User: How can a binder grip a surface where exposed leucines and a valine lie among acidic side chains? It must cover the greasy part without stranding charges away from water. The target is a carrier domain-containing protein from Actinomycetes.

Target: MSDTATIDPVLREQVVETICDLLPRVLKREVAGASESTTLMDDLGMSSTTGLELVLELEDRLEREISVEDLGRDNFETVGTLADYVAGNLLPEDE

Starting minibinder: SPSPKLIHYRKTLAYYQGILKDGMDNKTLKPKEIEEYKDIIAMLKGYVAAQTEVDKAEEAARN

This is the structural model for those sequences.
């Protein structure tokens, strides 16, 4: 079940931009014109392993931990659906 | 004590190891899915190892 109705839209936009910035690094090739509508598996051929790598690199960029317990294939459909997941599944910051 | 990041990577690794074990025990995973989980686990072991070295270097630098 998705909690997308409670997602902070400013955070979501930041996550979208960060995903788009990370795609060339994670895929090890240039990625032109990425946007929230970009299909990760169909357009970019992202594997399950590369998808998780993207999430871990997002954690580094955002300096936040992301829960993987509800992360599934449907969350990697587009940049936007992944951003919805990430923005809704940040773990609390503790030190 | 391990950094929060190392703890997080270890928990993530354990999560996927559990999925693979349960899937193999219950025969609920196709061969391609087993291979994908094994690849994820190998990658996460790399993240754990790298973060362990970062934690050691940061601890040494504080002395």
């Amino acid at each position: 079940m998705s909690d997308t109705a409670t997602i902070d839209p400013v955070l979501r936009e930041q996550v979208v931009e960060t995903i788009c910035d990370l795609l060339p690094r994670v895929l090890k090739r240039e990625v032109a014109g990425a946007s929230e509508s970009t299909t990760l598996m169909d357009d970019l051929g992202m594997s399950s392993t590369t998808g998780l790598e993207l999430v871990l690199e997002l954690e580094d960029r955002l300096e936040r931990e992301i829960s993987v317990e509800d992360l599934g294939r449907d969350n990697f459909e587009t940049v936007g659906t992944l951003a919805d997941y990430v923005a809704g599944n940040l773990l609390p910051e503790d030190e | 004590s391990p950094s929060p990041k190392l703890i997080h990577y270890r928990k993530t690794l354990a999560y996927y190891q559990g999925i693979l074990k349960d899937g193999m025990d219950n025969k609920t995973l196709k061969p391609k899915e087993i291979e994908e989980y094994k690849d994820i686990i190998a990658m996460l072991k790399g993240y754990v190892a790298a973060q362990t070295e970062v934690d050691k270097a940061e601890e040494a630098a504080r002395n």

Advisor: The binder starts with two helices against that surface. From helix 1, Lys5 and His8 reach the target's Asp60, Glu59 and Glu65, while Thr12 and Tyr15 meet its Val68 loop and Tyr16 its Leu52. From helix 2, Ile40, Met43, Leu44 and Tyr47 line the target helix from Ser48 to Glu57. All structures and binding outcomes here are computed, not measured. Each step makes swaps in the template, the best binder so far.

User: What does the first step, p.Tyr9Phe/p.Tyr47Met, do?

Advisor: Predicted binding is greatly reduced, and no reliable pose emerges. Binder Tyr47 had rested on target Leu56 and hydrogen-bonded to Glu57, while Tyr9 only grazed Leu56 and Glu59. This step cannot separate the two swaps.

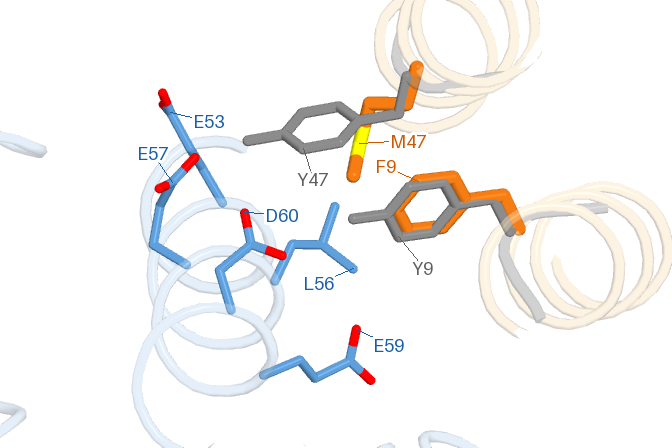
The p.Tyr9Phe/p.Tyr47Met variant laid onto the earlier pose, with old side chains gray, new ones orange, and target Glu53, Leu56, Glu57, Glu59 and Asp60 blue. Throughout, dashed lines are the polar contacts of just the one model drawn; some don't hold up in repeat predictions, and the text doesn't count them.

User: And p.Pro4Leu/p.Ile40Met?

Advisor: Again predicted binding is sharply reduced, with no dependable pose. Binder Pro4 had scarcely reached the target, whereas Ile40 sat against its Ser48 and Thr49. Flexible methionine may fit poorly there, but losing proline near the start of helix 1 could also matter.

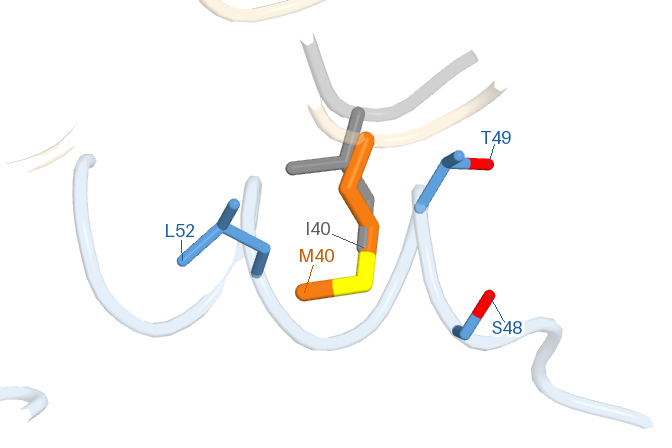
The p.Ile40Met swap beside target Ser48, Thr49 and Leu52.

User: What about p.Tyr15Phe?

Advisor: It leaves predicted binding greatly reduced and the pose uncertain. Binder Tyr15 had lain against target Val68 and Glu69, hydrogen-bonding to the Glu69 backbone. Phenylalanine lacks only the hydroxyl, which suggests that this loop needs a polar partner.

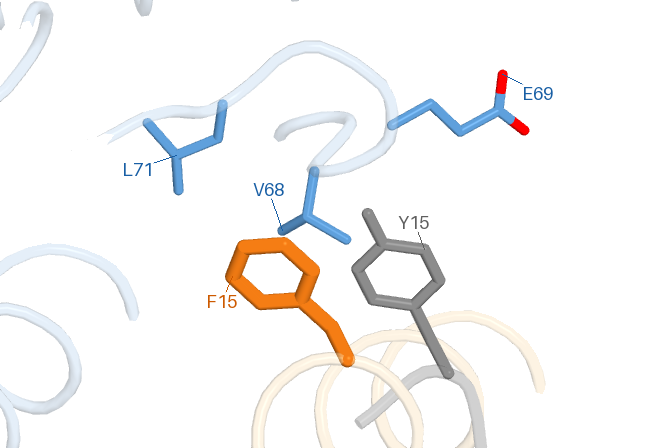
The p.Tyr15Phe swap near target Val68, Glu69 and Leu71.

User: How does p.Tyr16Ser/p.Leu44Lys fare?

Advisor: Predicted binding is heavily reduced, and the binder cannot be placed with confidence. Both original residues had covered target Leu52. Shrinking one and charging the other plausibly removes that nonpolar cover, though neither swap is isolated.

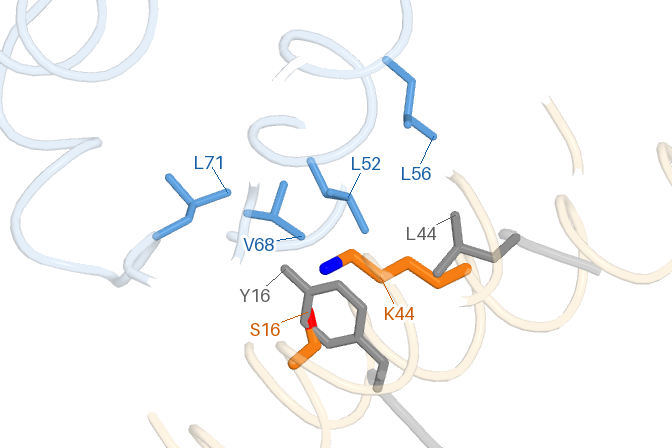
The p.Tyr16Ser/p.Leu44Lys swaps with target Leu52, Leu56, Val68 and Leu71.

User: What follows from p.Glu36His?

Advisor: Predicted binding is greatly reduced, with no trustworthy pose. Glu36, on binder helix 2, had only brushed target Ser48 and Thr49, so its contacts do not explain the loss.

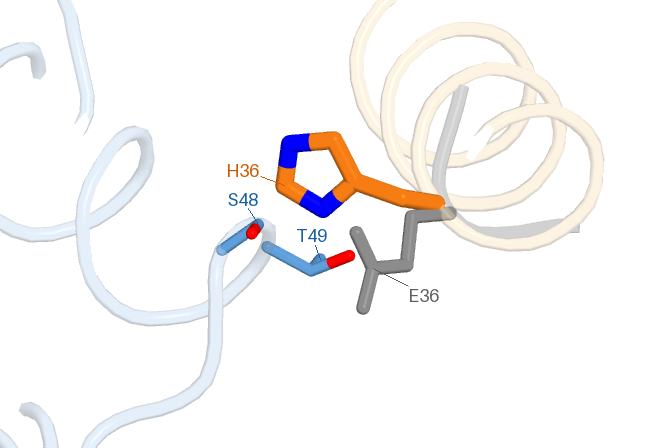
The p.Glu36His variant laid onto the earlier pose, by target Ser48 and Thr49.

User: And p.Tyr9Phe alone?

Advisor: Predicted binding is sharply reduced and the pose unresolved. Binder Tyr9's faint contacts with target Leu56 and Glu59 do not reveal why its hydroxyl matters. This swap could account for the first step, so methionine at binder position 47 remains unjudged.

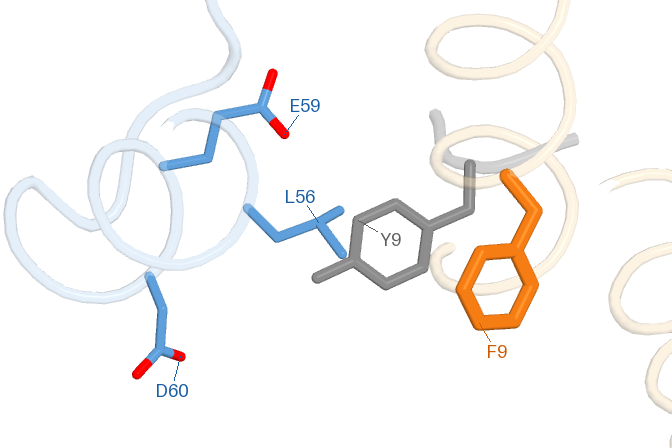
The p.Tyr9Phe swap near target Leu56, Glu59 and Asp60.

User: What happens with p.Met43Arg?

Advisor: Predicted binding is greatly reduced. Binder Met43 had nestled against target Thr49, Leu52 and Glu53. Arginine instead forms a salt bridge with Glu57, and the pose shifts: binder Lys11 pairs with target Glu69, but binder Lys5 loses Asp60. The new charge pairs apparently cannot replace the original fit.

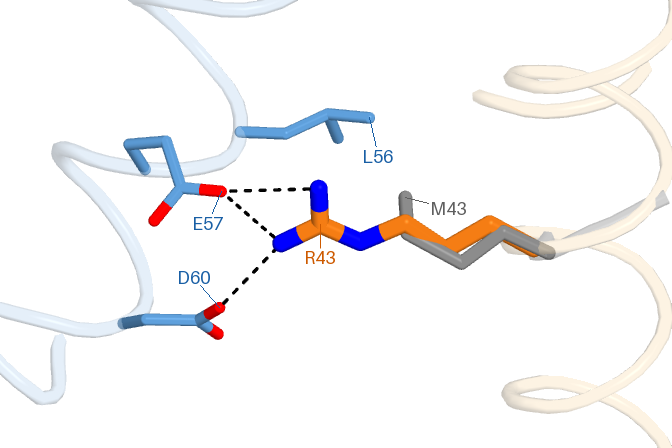
The p.Met43Arg swap, with the old binder laid onto the new pose, near target Leu56, Glu57 and Asp60.

User: What does p.Ile40Leu do?

Advisor: Predicted binding is again greatly reduced, with no credible pose, so the starting design remains the template. Leucine is the same size as isoleucine but branches farther from the backbone. The fit against target Ser48 and Thr49 therefore seems to depend on shape.

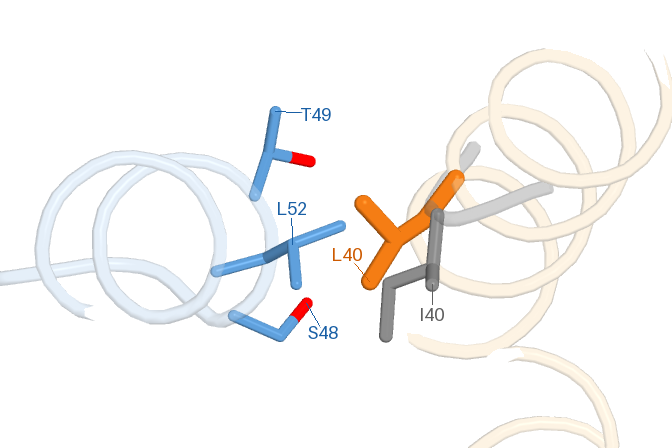
The p.Ile40Leu swap beside target Ser48, Thr49 and Leu52.

User: How about p.His8Arg?

Advisor: Predicted binding is improved, and this becomes the template. Binder His8 had touched target Glu59 and Glu65, hydrogen-bonding to Glu59. Arginine forms salt bridges with both and a hydrogen bond to the Ile66 backbone, probably helped by its reach and steady positive charge. Elsewhere, binder Glu36 gains a salt bridge with target Arg73.

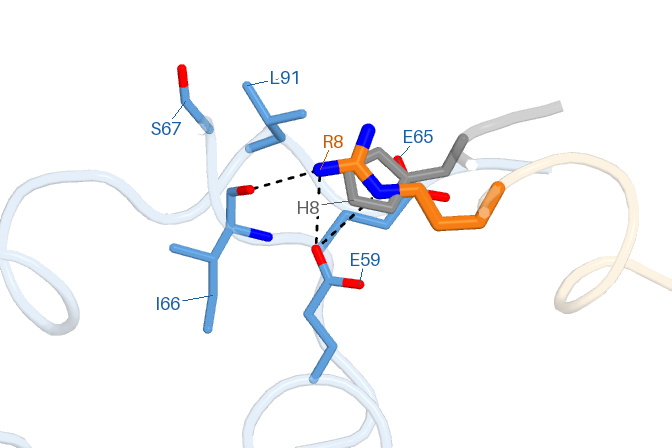
The p.His8Arg swap among target Glu59, Glu65 and Ile66.

User: And p.Thr12Ile on that template?

Advisor: This gives improved predicted binding and is carried forward. In the Arg8 template, binder Thr12 has no consistent target contact, and isoleucine only skims target Leu56 and Val68. Binder Tyr15 regains its hydrogen bond to the Glu69 backbone, though some packing elsewhere is lost. Isoleucine may suit the nonpolar surroundings or steady helix 1, but its own contacts explain little.

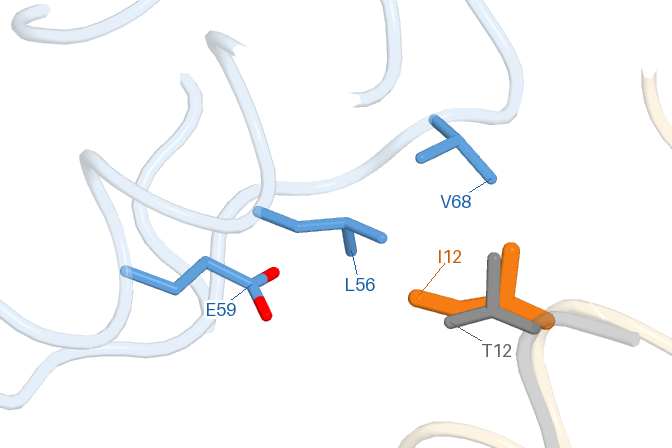
The p.Thr12Ile swap near target Leu56, Glu59 and Val68.

User: What comes of p.Tyr15His/p.Tyr47Arg?

Advisor: Predicted binding is improved, and both swaps enter the template. Binder His15 still lies against target Val68 and Glu69, but hydrogen-bonds to the backbone of Val68 instead of Glu69. Unlike phenylalanine, it keeps a polar group on its ring. Binder Arg47 stays against target Leu56 and trades tyrosine's hydrogen bond, by then to Glu53, for a salt bridge with Glu57. Either swap, or both, could supply the gain.

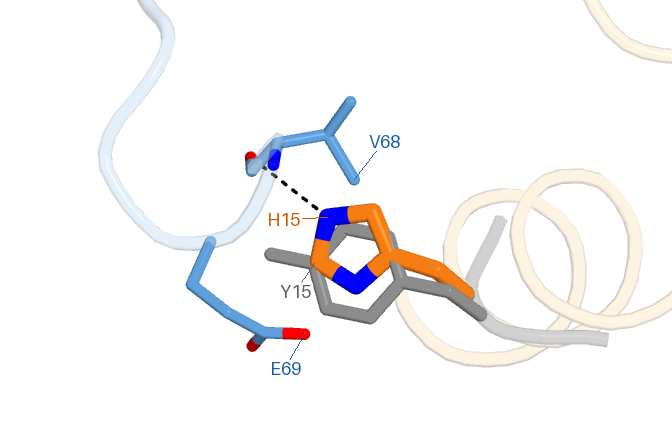
The p.Tyr15His swap beside target Val68 and Glu69.

User: What about p.Leu44Tyr?

Advisor: Predicted binding is greatly reduced. Binder Leu44 had touched target Leu52, and tyrosine reaches Leu56 as well. However, binder Arg47 loses both Leu56 and Glu57, and Lys5 loses its salt bridge to Asp60. The larger ring seems to crowd out its neighbour on helix 2.

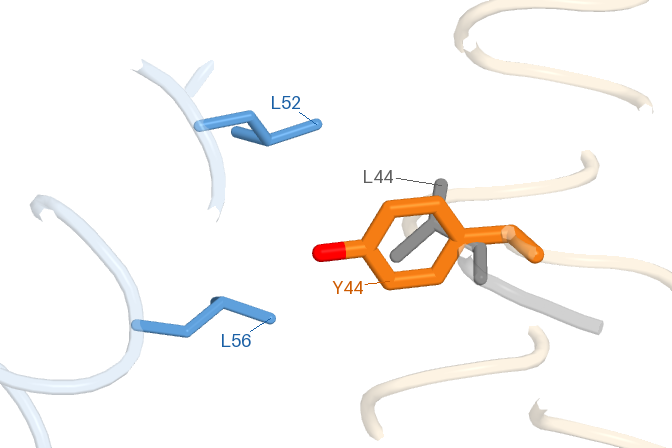
The p.Leu44Tyr swap with target Leu52 and Leu56.

User: And p.Lys5Arg?

Advisor: Predicted binding is essentially unchanged, so the template keeps lysine. Both side chains form a salt bridge with target Asp60, suggesting that either positive group serves.

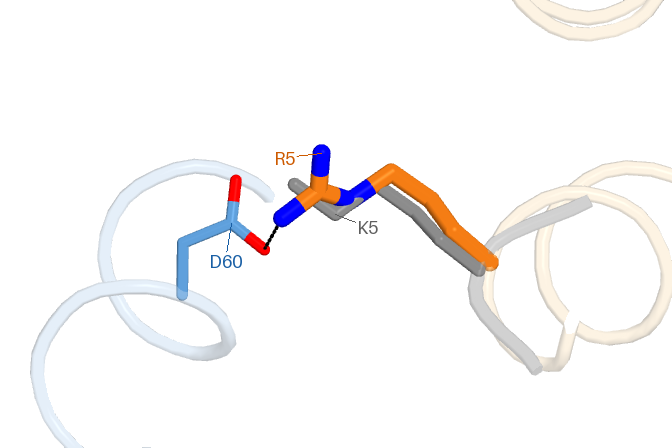
The p.Lys5Arg swap beside target Asp60.

User: How does p.Glu36Gln turn out?

Advisor: It leaves predicted binding about unchanged, and Glu36 stays. Glutamine gives up the salt bridge with target Arg73 and lightly touches Ser48 and Thr49, while binder Ile40 gains a backbone hydrogen bond with target Thr49. The bridge appears dispensable. Lost charge alone may therefore not explain the histidine result, although that arose in an earlier template.

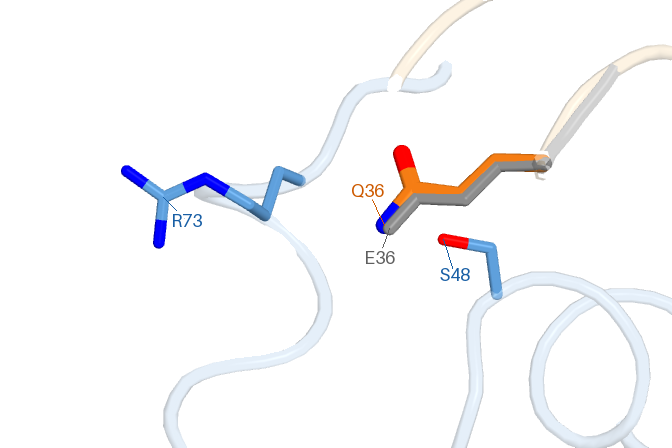
The p.Glu36Gln swap near target Ser48 and Arg73.

User: What is the effect of p.Tyr16Arg?

Advisor: Predicted binding is reduced, so the swap is dropped. Binder Tyr16 had spanned target Leu52 and Val68. Arginine instead hydrogen-bonds to the Val68 backbone, while binder His15 loses its own bond and packing there. It seems to give up nonpolar cover only to compete with a neighbour.

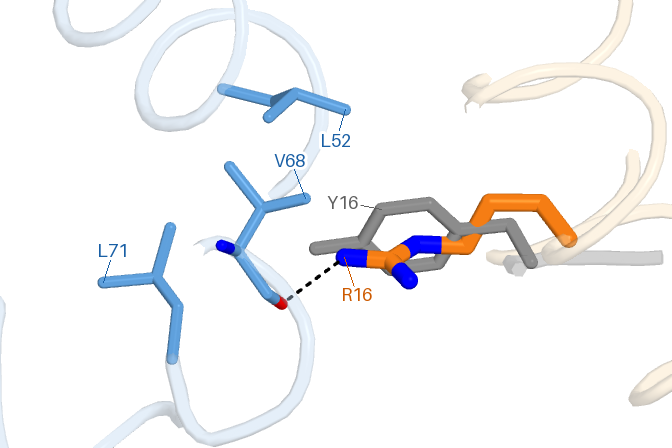
The p.Tyr16Arg swap among target Leu52, Val68 and Leu71.

User: And p.Arg47Trp?

Advisor: Here too predicted binding is reduced. Tryptophan lies against target Glu53 and Leu56 but cannot keep arginine's salt bridge with Glu57. Binder Tyr9 also loses target Leu56, and Met43 loses Glu53. Both the missing charge and the added bulk may contribute, and Arg47 stays.

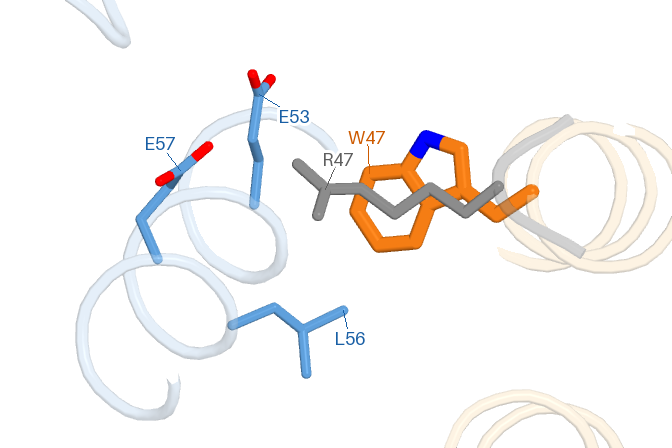
The p.Arg47Trp swap beside target Glu53, Leu56 and Glu57.

User: Which design is best overall?

Advisor: The template carrying p.His8Arg/p.Thr12Ile/p.Tyr15His/p.Tyr47Arg. Its predicted binding is greatly improved over the start, and its interface is modelled with confidence.

Final sequence: SPSPKLIRYRKILAHYQGILKDGMDNKTLKPKEIEEYKDIIAMLKGRVAAQTEVDKAEEAARN

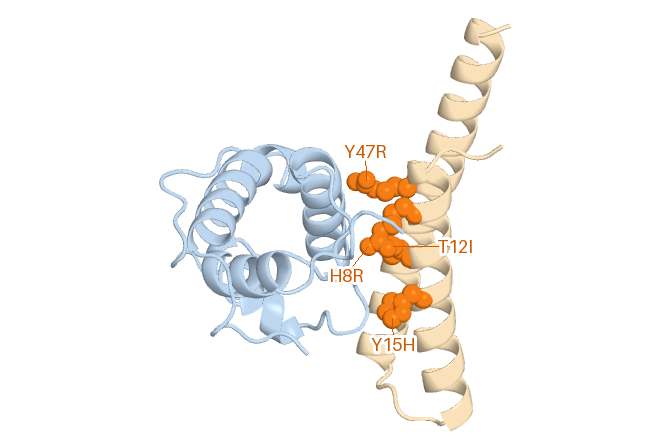
The whole final complex, with the target pale blue, the binder pale orange, and side chains that differ from the start as orange spheres.

User: So what does this target want from a binder?

Advisor: The predictions favor a close-fitting nonpolar centre bordered by positive charges. Binder Tyr16, Met43 and Leu44 cover target Leu52, and Ile40 fits against Ser48 and Thr49. Around them, lysine or arginine at binder position 5 pairs with target Asp60, Arg8 meets Glu59 and the Ile66 backbone, and Arg47 crosses Leu56 to reach Glu57. The binder also does best with tyrosine at 9, isoleucine at 12, and a ring at 15 that can hydrogen-bond to the target's loop backbone.

The predictions disfavor arginine at binder positions 16 and 43, phenylalanine at 9 and 15, histidine at 36, leucine at 40, tyrosine at 44 and tryptophan at 47. On this acidic surface, they favor added positive charge where it preserves the packing already in place.